# Reading the interface between a minibinder and a MazG domain

The target was a Tenacibaculum protein containing a putative catalytic core domain of the NTP pyrophosphohydrolase MazG.

Target sequence: MTENEAIQKIQEELVKAESKHPFWPTDILHQIAIVNEESGEATRAALQYQYEKGELKEVQTELIQTAAMCIRMLKNLDL

Starting minibinder, 81 residues: SVAEVVAILKHILQFAQNINIFEAYANELEASGEVPPEEVKALKDSVERQKKILKDQTDPFVRNTDTSPPEIQALLAELAQ

The two are predicted to dock like this:
Amino acid sequence: MTENEAIQKIQEELVKAESKHPFWPTDILHQIAIVNEESGEATRAALQYQYEKGELKEVQTELIQTAAMCIRMLKNLDL
Amino acid sequence: SVAEVVAILKHILQFAQNINIFEAYANELEASGEVPPEEVKALKDSVERQKKILKDQTDPFVRNTDTSPPEIQALLAELAQ
């Protein structure tokens, strides 16, 4: 996967996530909890690949979802 | 290697500690009444999903706890709390 391909997939995932779950919490600790959950999913996928015959594609999927959620939080930081 | 497993378990332990922080915070938000109940519920639901994720992360390591080196046993015991 190239850098441009990764960026495109992350943007597509962001659009999908915002459409599916339009509500975003106002509280920063709640927002970072959502990001922590996605990072936990990515870690689980990596451990499943390493130790449980999981698919490397699932690691890719969870990383794309985590990165999209980071962008969603950044967009909603009201500076 | 043992060093790699220790590093992984320490990472998992940090995730567990974050979950505890978020749960305590959700309870504080609920008690304050300053946040809509649906937002408190969403955070509590996220905490419960993260507890399940934590269990899934730790499961590969708990099968052989009795034969693990002492540092790994200590980390697994801390995670069991």
């Amino acid at each position: 996967m190239t850098e441009n391909e990764a960026i495109q997939k992350i943007q597509e995932e962001l659009v999908k996530a915002e459409s599916k779950h339009p509500f975003w919490p106002t509280d920063i600790l709640h927002q970072i909890a959502i990001v922590n959950e996605e990072s936990g999913e990515a870690t689980r996928a990596a451990l499943q690949y390493q130790y449980e015959k999981g698919e490397l594609k699932e690691v890719q999927t969870e990383l794309i979802q985590t990165a999209a959620m980071c962008i969603r939080m950044l967009k909603n930081l009201d500076l | 290697s043992v060093a790699e497993v220790v590093a992984i378990l320490k990472h998992i332990l940090q995730f567990a500690q974050n979950i505890n922080i978020f749960e305590a915070y959700a309870n504080e938000l609920e008690a304050s009444g300053e946040v809509p109940p649906e937002e408190v519920k969403a955070l509590k639901d996220s905490v419960e999903r993260q507890k399940k994720i934590l269990k899934d992360q730790t499961d590969p390591f708990v099968r052989n706890t009795d034969t693990s080196p002492p540092e790994i046993q200590a980390l697994l015991a801390e995670l069991a709390q």

The target's site ran from a loop bearing Phe23 and Asp27 along a helix to Tyr51 and the adjoining Glu52. In between, small Ala33 and Gly40 lay among charged residues such as Glu37 and Arg44. The binder covered this strip with its first two helices.

All structures and effects on binding described here were computed rather than measured. Each design added substitutions to the best design so far and was compared with it.

## 1. R49K/D56E/P60Q

With R49K/D56E/P60Q, the predicted strength of binding shrank. On the binder's second helix, Arg49 and Asp56 had formed salt bridges with target Glu37 and Arg44, while Pro60 lay against Tyr51 and Glu52. Both charges were preserved, but the variant could not be placed reliably on the target, leaving the cause unclear.

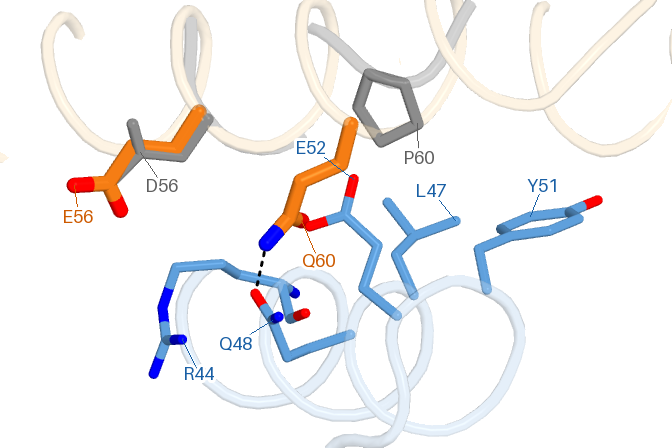
P60Q and D56E near target Arg44, Tyr51 and Glu52, with old side chains gray, new ones orange and target residues blue. In every panel, a dashed line is a polar contact in that particular model; the discussion ignores those that don't recur across predictions.

## 2. F15H/F22V/E39Q

F15H/F22V/E39Q was expected to leave the binder less able to bind. Its Phe15 had covered target Asn36 and Gly40, Phe22 had covered Ile32, Ala33 and Asn36, and Glu39 had rested on Phe23. Losing two phenyl rings may have removed useful packing, but no trustworthy complex emerged to show it.

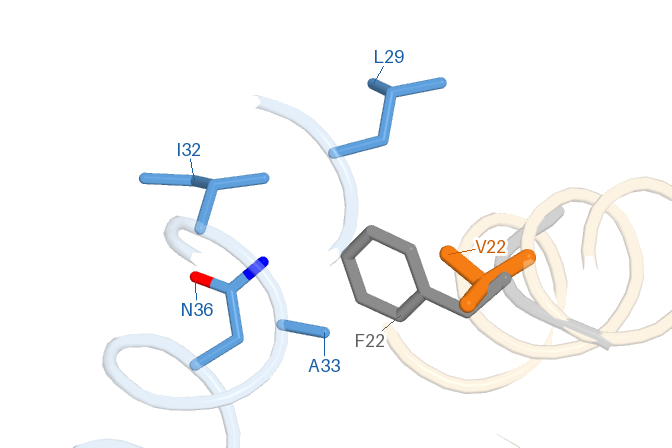
F22V beside target Ile32, Ala33 and Asn36.

## 3. P60I

The prediction for P60I was a large rise in affinity. Proline had reached target Tyr51 and Glu52, whereas isoleucine also met Leu47 and Gln48. Binder Asn64 gained contacts with Tyr51 and Glu52, although Phe61 lost its own with Leu47 and Tyr51. Isoleucine probably helped by offering more nonpolar surface and a backbone NH, which proline lacks, to the second helix. P60I was carried forward.

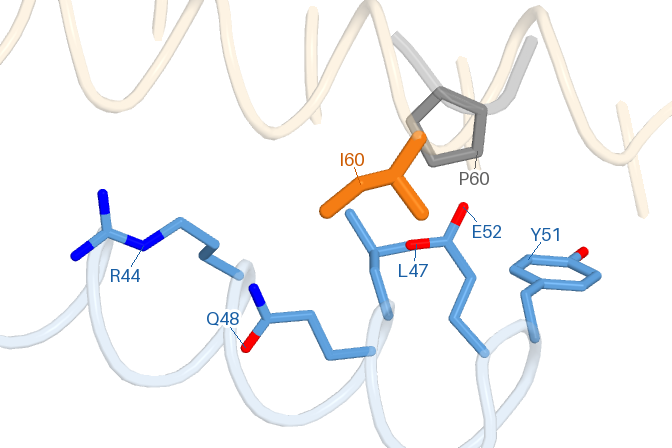
P60I among target Leu47, Gln48, Tyr51 and Glu52.

## 4. I12Y

Predicted affinity for I12Y went down sharply. Ile12, on the binder's first helix, had only grazed target Leu47, and tyrosine merely brushed Thr43 and Leu47. Neighboring His11 lost its packing and hydrogen bond with target Thr43, and binder Lys52 came near the similarly positive target Arg44. The bulky ring may have disturbed the surrounding fit.

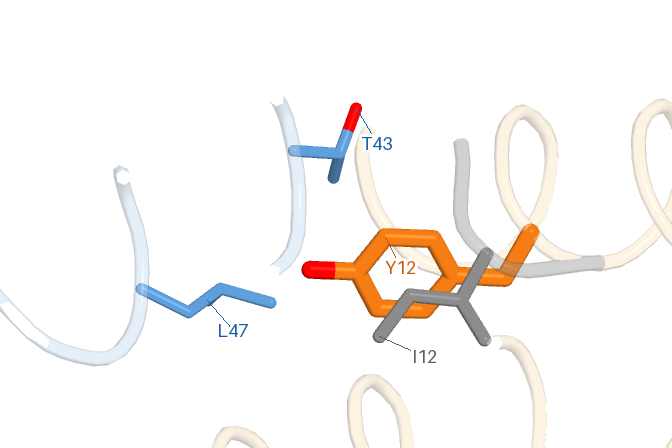
I12Y near target Thr43 and Leu47.

## 5. I12N

The computed effect of I12N on binding was unfavorable. Asparagine gave up isoleucine's light touch on target Leu47, and binder Glu39 approached another acid, target Asp27. As with tyrosine, the hydrogen bond from binder His11 to target Thr43 disappeared, suggesting that Ile12 supported the interface indirectly.

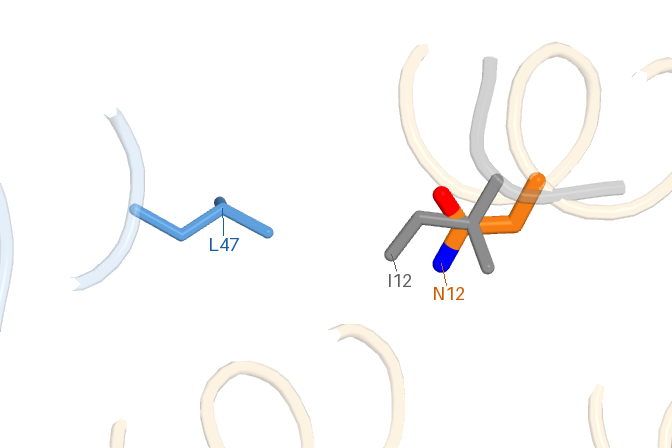
I12N near target Leu47.

## 6. I53M/R63M/N64D

The predicted effect of I53M/R63M/N64D was much weaker binding. Binder Ile53 had sat over target Gly40 and Glu41, while Arg63 and Asn64 held Glu52 through a salt bridge and a hydrogen bond. Removing a positive charge and adding a negative one near that glutamate plausibly hurt, but the modelled placement was too uncertain to reveal new contacts.

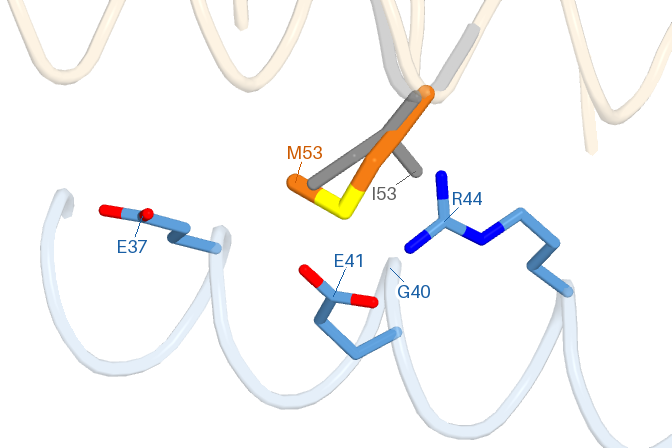
I53M beside target Glu37, Gly40, Glu41 and Arg44.

## 7. F15Y/L29K/L43F

With F15Y/L29K/L43F, the modelled strength of binding grew. Binder Tyr15 kept phenylalanine's contacts with target Asn36 and Gly40, and Lys29 just reached Asp27, where leucine had lacked a steady partner. On the second helix, Phe43 spanned target His30 and Ala33, while leucine had met only His30. Binder Glu39 also gained a hydrogen bond to target Thr26. This comparison could not separate the three substitutions, and all were kept.

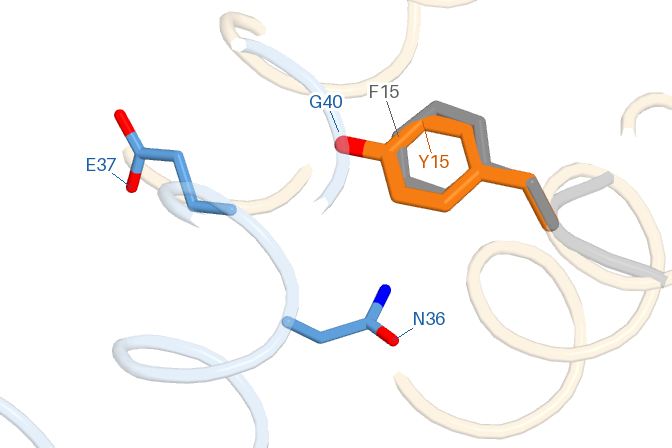
F15Y beside target Asn36, Glu37 and Gly40.

## 8. F43N

F43N was expected to make the binder less able to hold its target. Asparagine stayed against target His30 but no longer reached Ala33. Binder Tyr25, Val35 and Glu39 all picked up contacts with His30, yet these apparently could not replace a broad, nonpolar ring.

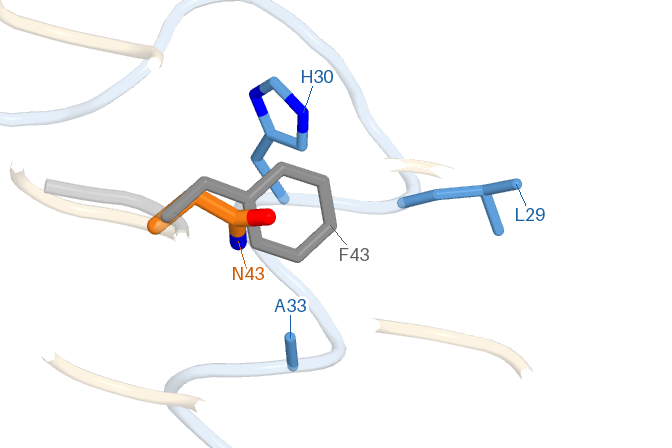
F43N near target Leu29, His30 and Ala33.

## 9. Y25R

For Y25R, the affinity prediction pointed up. Tyr25, on the binder's first helix, had lain against target Asp27 and Leu29 and hydrogen-bonded to the aspartate. Arginine kept both partners and formed a salt bridge with Asp27, against which binder Lys29 now also settled. Positive charge seemed to suit this acidic loop residue, and the variant became the best design so far.

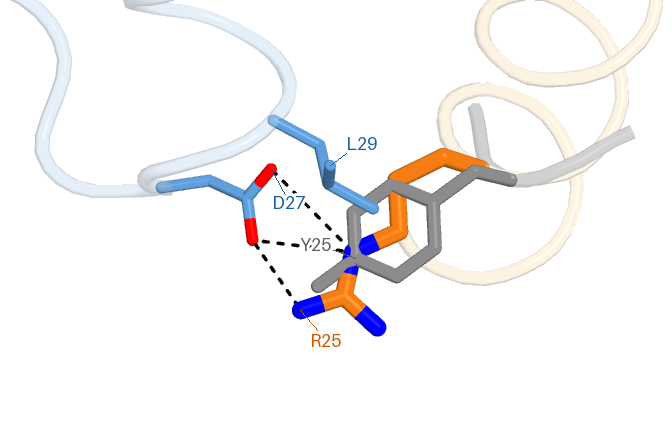
Y25R beside target Asp27 and Leu29.

## 10. E39K

Predicted affinity for E39K went down. Binder Glu39 had nestled against target Phe23 and Pro25 and hydrogen-bonded to both the side chain and backbone of Thr26. Lysine retained only Phe23. Its charged amine cannot accept hydrogen bonds as a carboxylate does, which probably loosened the hold on this loop.

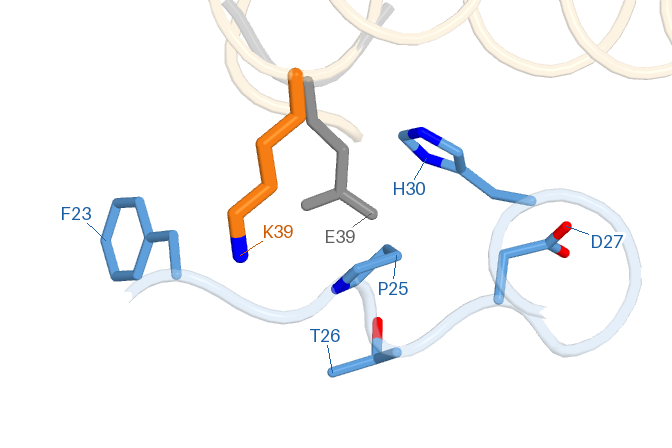
E39K near target Phe23, Pro25 and Thr26.

## 11. F43H/Q57I/I60A

The computed effect of F43H/Q57I/I60A on binding was strongly unfavorable. Binder His43 kept target His30 but lost Ala33. Ile57 still met Thr43, Arg44 and Leu47, without glutamine's hydrogen bond to the Gly40 backbone. Ala60 only skimmed Gln48 and Glu52, abandoning Leu47 and Tyr51. Any of these losses along the binder's second helix could have contributed.

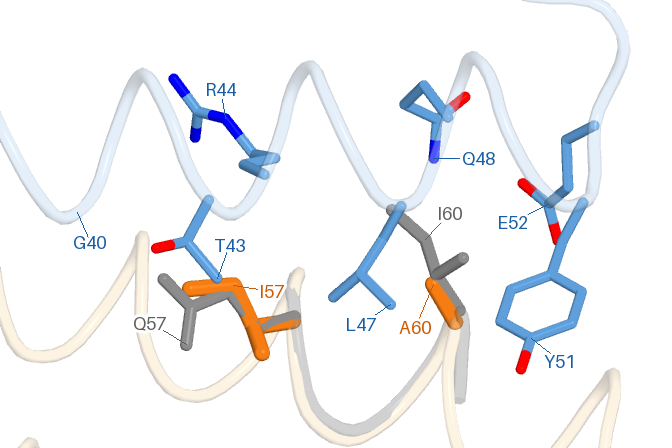
Q57I and I60A near target Gly40, Arg44, Leu47 and Tyr51.

## 12. Y15F/K29L/T58V

Y15F/K29L/T58V made predicted binding neither clearly stronger nor weaker. Binder Phe15 covered target Asn36 and Gly40 as tyrosine had. Leu29 stayed against target Asp27 without lysine's salt bridge, and binder position 58 had no lasting contact either way. New contacts, including binder Phe43 with target Leu29, may have offset the loss. The substitutions were not kept.

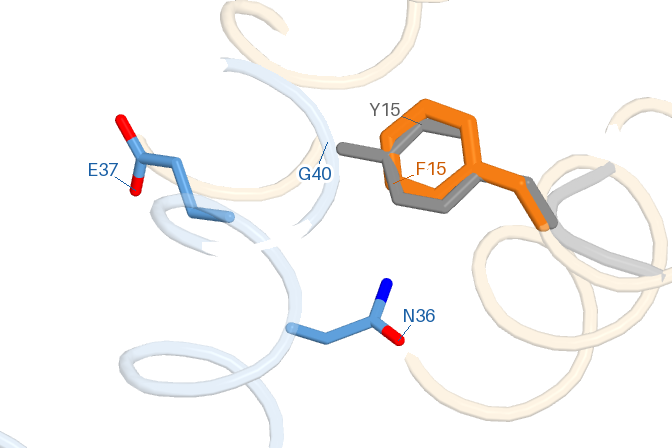
Y15F beside target Asn36, Glu37 and Gly40.

## 13. S46Q/R49K/N64R

With S46Q/R49K/N64R, the predicted strength of binding fell. Target Glu37 lost a hydrogen bond from binder Ser46 and a salt bridge from Arg49, although both replacements still touched it and Gln46 also reached Ala33 and Ile34. Binder Arg64 traded a hydrogen bond to target Glu52 for a salt bridge. The losses around Glu37 may have outweighed any gain there.

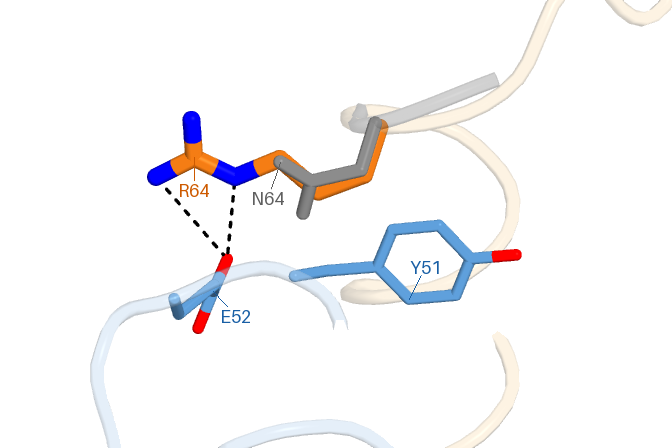
N64R beside target Tyr51 and Glu52.

## 14. F22T/D56Y/N64Y

F22T/D56Y/N64Y was expected to leave the binder far less able to bind. Its Thr22 reached only target Ala33, giving up Ile32 and Asn36. The new tyrosines kept their predecessors' neighbors, but Tyr56 lacked the salt bridge to target Arg44 and Tyr64 the hydrogen bond to Glu52. Lost packing and lost polar pairing may both have mattered.

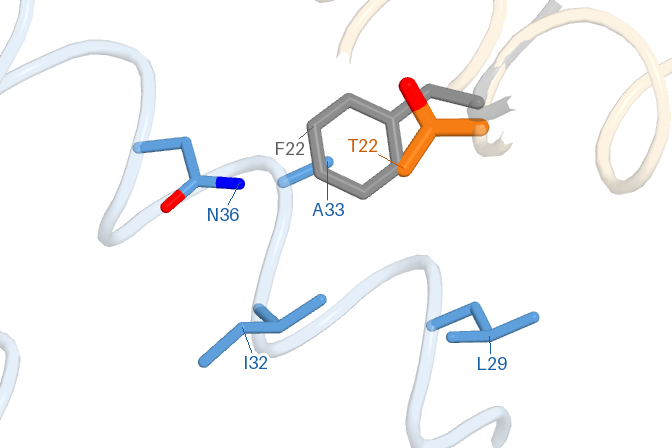
F22T near target Ile32, Ala33 and Asn36.

## 15. Q50N

For Q50N, the affinity prediction pointed down. Like glutamine, binder Asn50 hydrogen-bonded to target Asn36 and the Ala33 backbone, and it added a bond to the Glu37 backbone, so its own contacts did not explain the drop. The shorter side chain may have shifted the second helix, since binder Phe43 lost target Ala33 and Ile60 lost Tyr51.

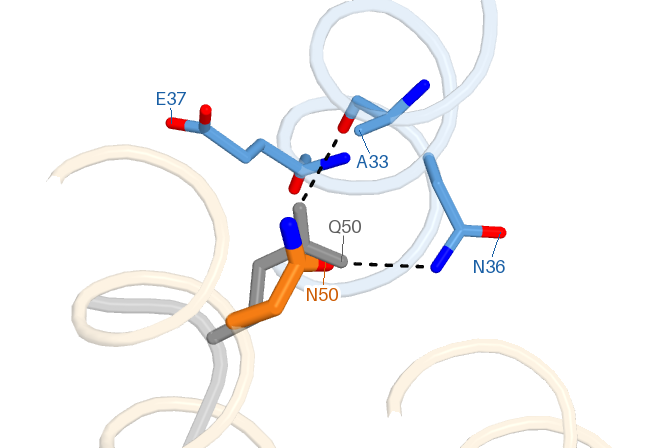
Q50N among target Ala33, Asn36 and Glu37.

## 16. K29L

Predicted affinity for K29L stayed about the same. Leucine touched target Asp27 but could not form lysine's salt bridge. That bridge looked dispensable, perhaps because binder Arg25 already paired with the same aspartate. The best design so far retained lysine.

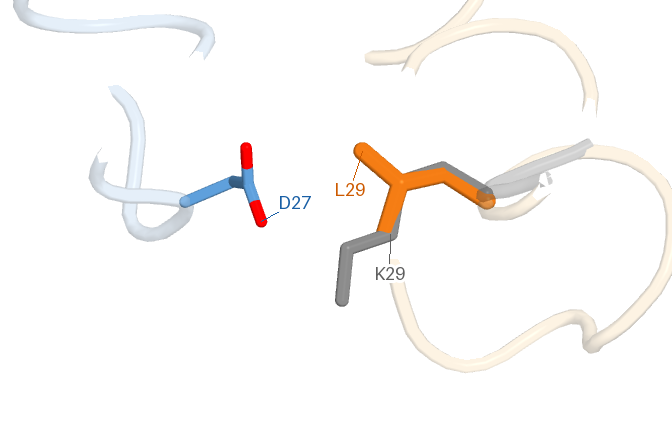
K29L beside target Asp27.

## 17. Y15Q/F22N/F43L

The modelled effect of Y15Q/F22N/F43L on binding was highly unfavorable. Binder Gln15 only grazed target Gly40 and Thr43, and Asn22 only Leu29 and Ala33, where both rings had packed against the helix around Asn36. Binder Leu43 lost target Ala33, and Glu39 let go of Pro25 and Thr26. Together, the aromatic rings appeared to supply surface that smaller side chains could not.

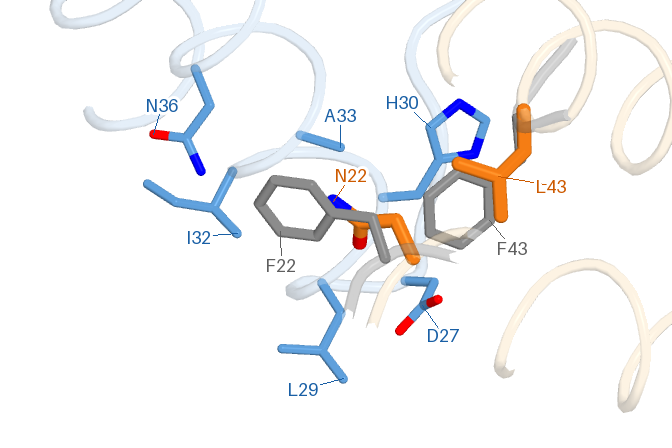
F22N and F43L near target Leu29, His30, Ile32, Ala33 and Asn36.

## 18. I53V

I53V left predicted binding essentially unchanged. On the binder's second helix, valine preserved isoleucine's contacts with target Gly40 and Glu41 and also met Arg44. Either branched, nonpolar side chain seemed adequate over the glycine, and isoleucine stayed.

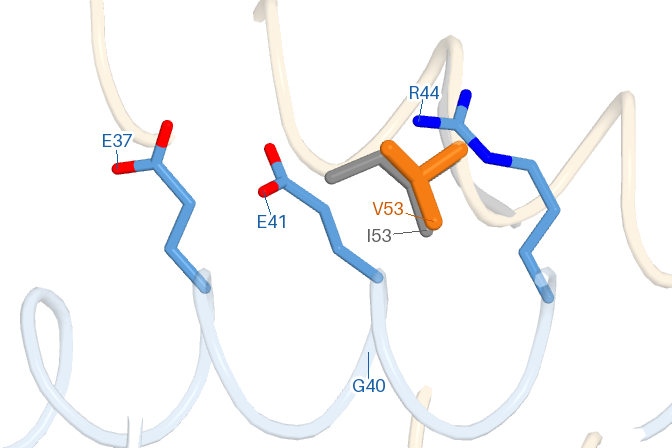
I53V beside target Gly40, Glu41 and Arg44.

## 19. Y15F

With Y15F, the computed strength of binding held about steady. Both rings lay over target Asn36 and Gly40, suggesting that the hydroxyl of binder Tyr15 added little. Tyrosine was retained.

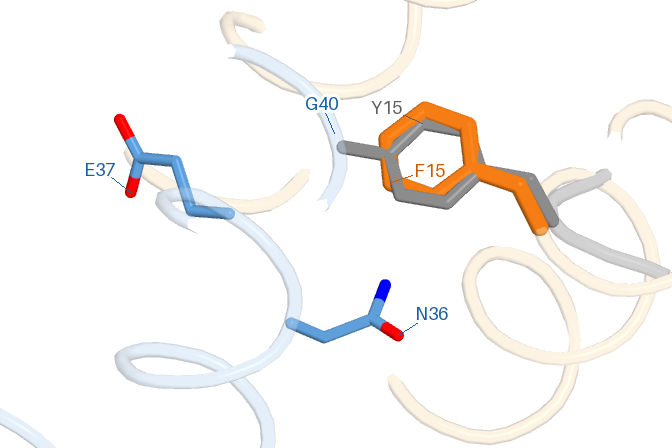
Y15F near target Asn36, Glu37 and Gly40.

## What this target wants from a binder

Design 9 was the best overall. It carried F15Y/Y25R/L29K/L43F/P60I, had a confidently modelled interface and was predicted to bind far better than the start.

Its sequence: SVAEVVAILKHILQYAQNINIFEARANEKEASGEVPPEEVKAFKDSVERQKKILKDQTDIFVRNTDTSPPEIQALLAELAQ

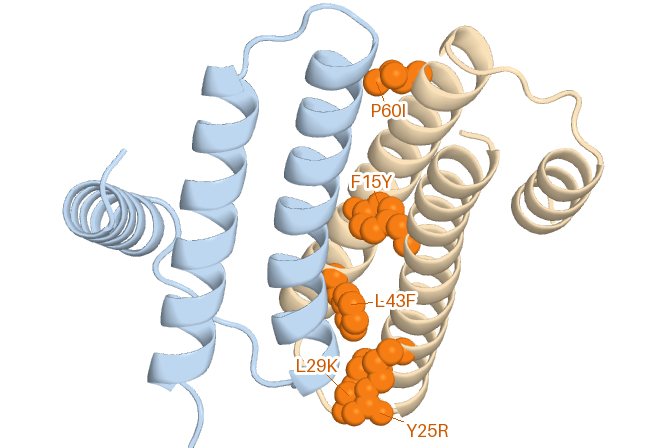
The whole final complex, with the target pale blue, the binder pale orange and side chains that differ from the start as orange spheres.

The predictions most clearly favored isoleucine at binder position 60, against target Leu47, Gln48, Tyr51 and Glu52, and arginine at 25, paired with target Asp27. They also favored phenylalanine at 43, across target His30 and Ala33. That ring was the likeliest source of the gain in design 7, since reversing the other two substitutions changed little. Aromatic rings at binder positions 15 and 22 looked useful too, though they were only ever removed alongside other changes.

Among the binder's polar residues, the predictions preferred Glu39 at the target's Thr26 loop and the longer Gln50 beside Ala33 and Asn36. Combined substitutions gave less direct support for keeping binder Ser46 and Arg49 at target Glu37, Asp56 at Arg44, Gln57 at the Gly40 backbone, and Arg63 and Asn64 at Glu52.

The binder tolerated phenylalanine at 15, leucine at 29 and valine at 53. The predictions argued against proline at 60, lysine at 39, asparagine at 43 or 50, and tyrosine or asparagine at 12, even though that position scarcely met the target.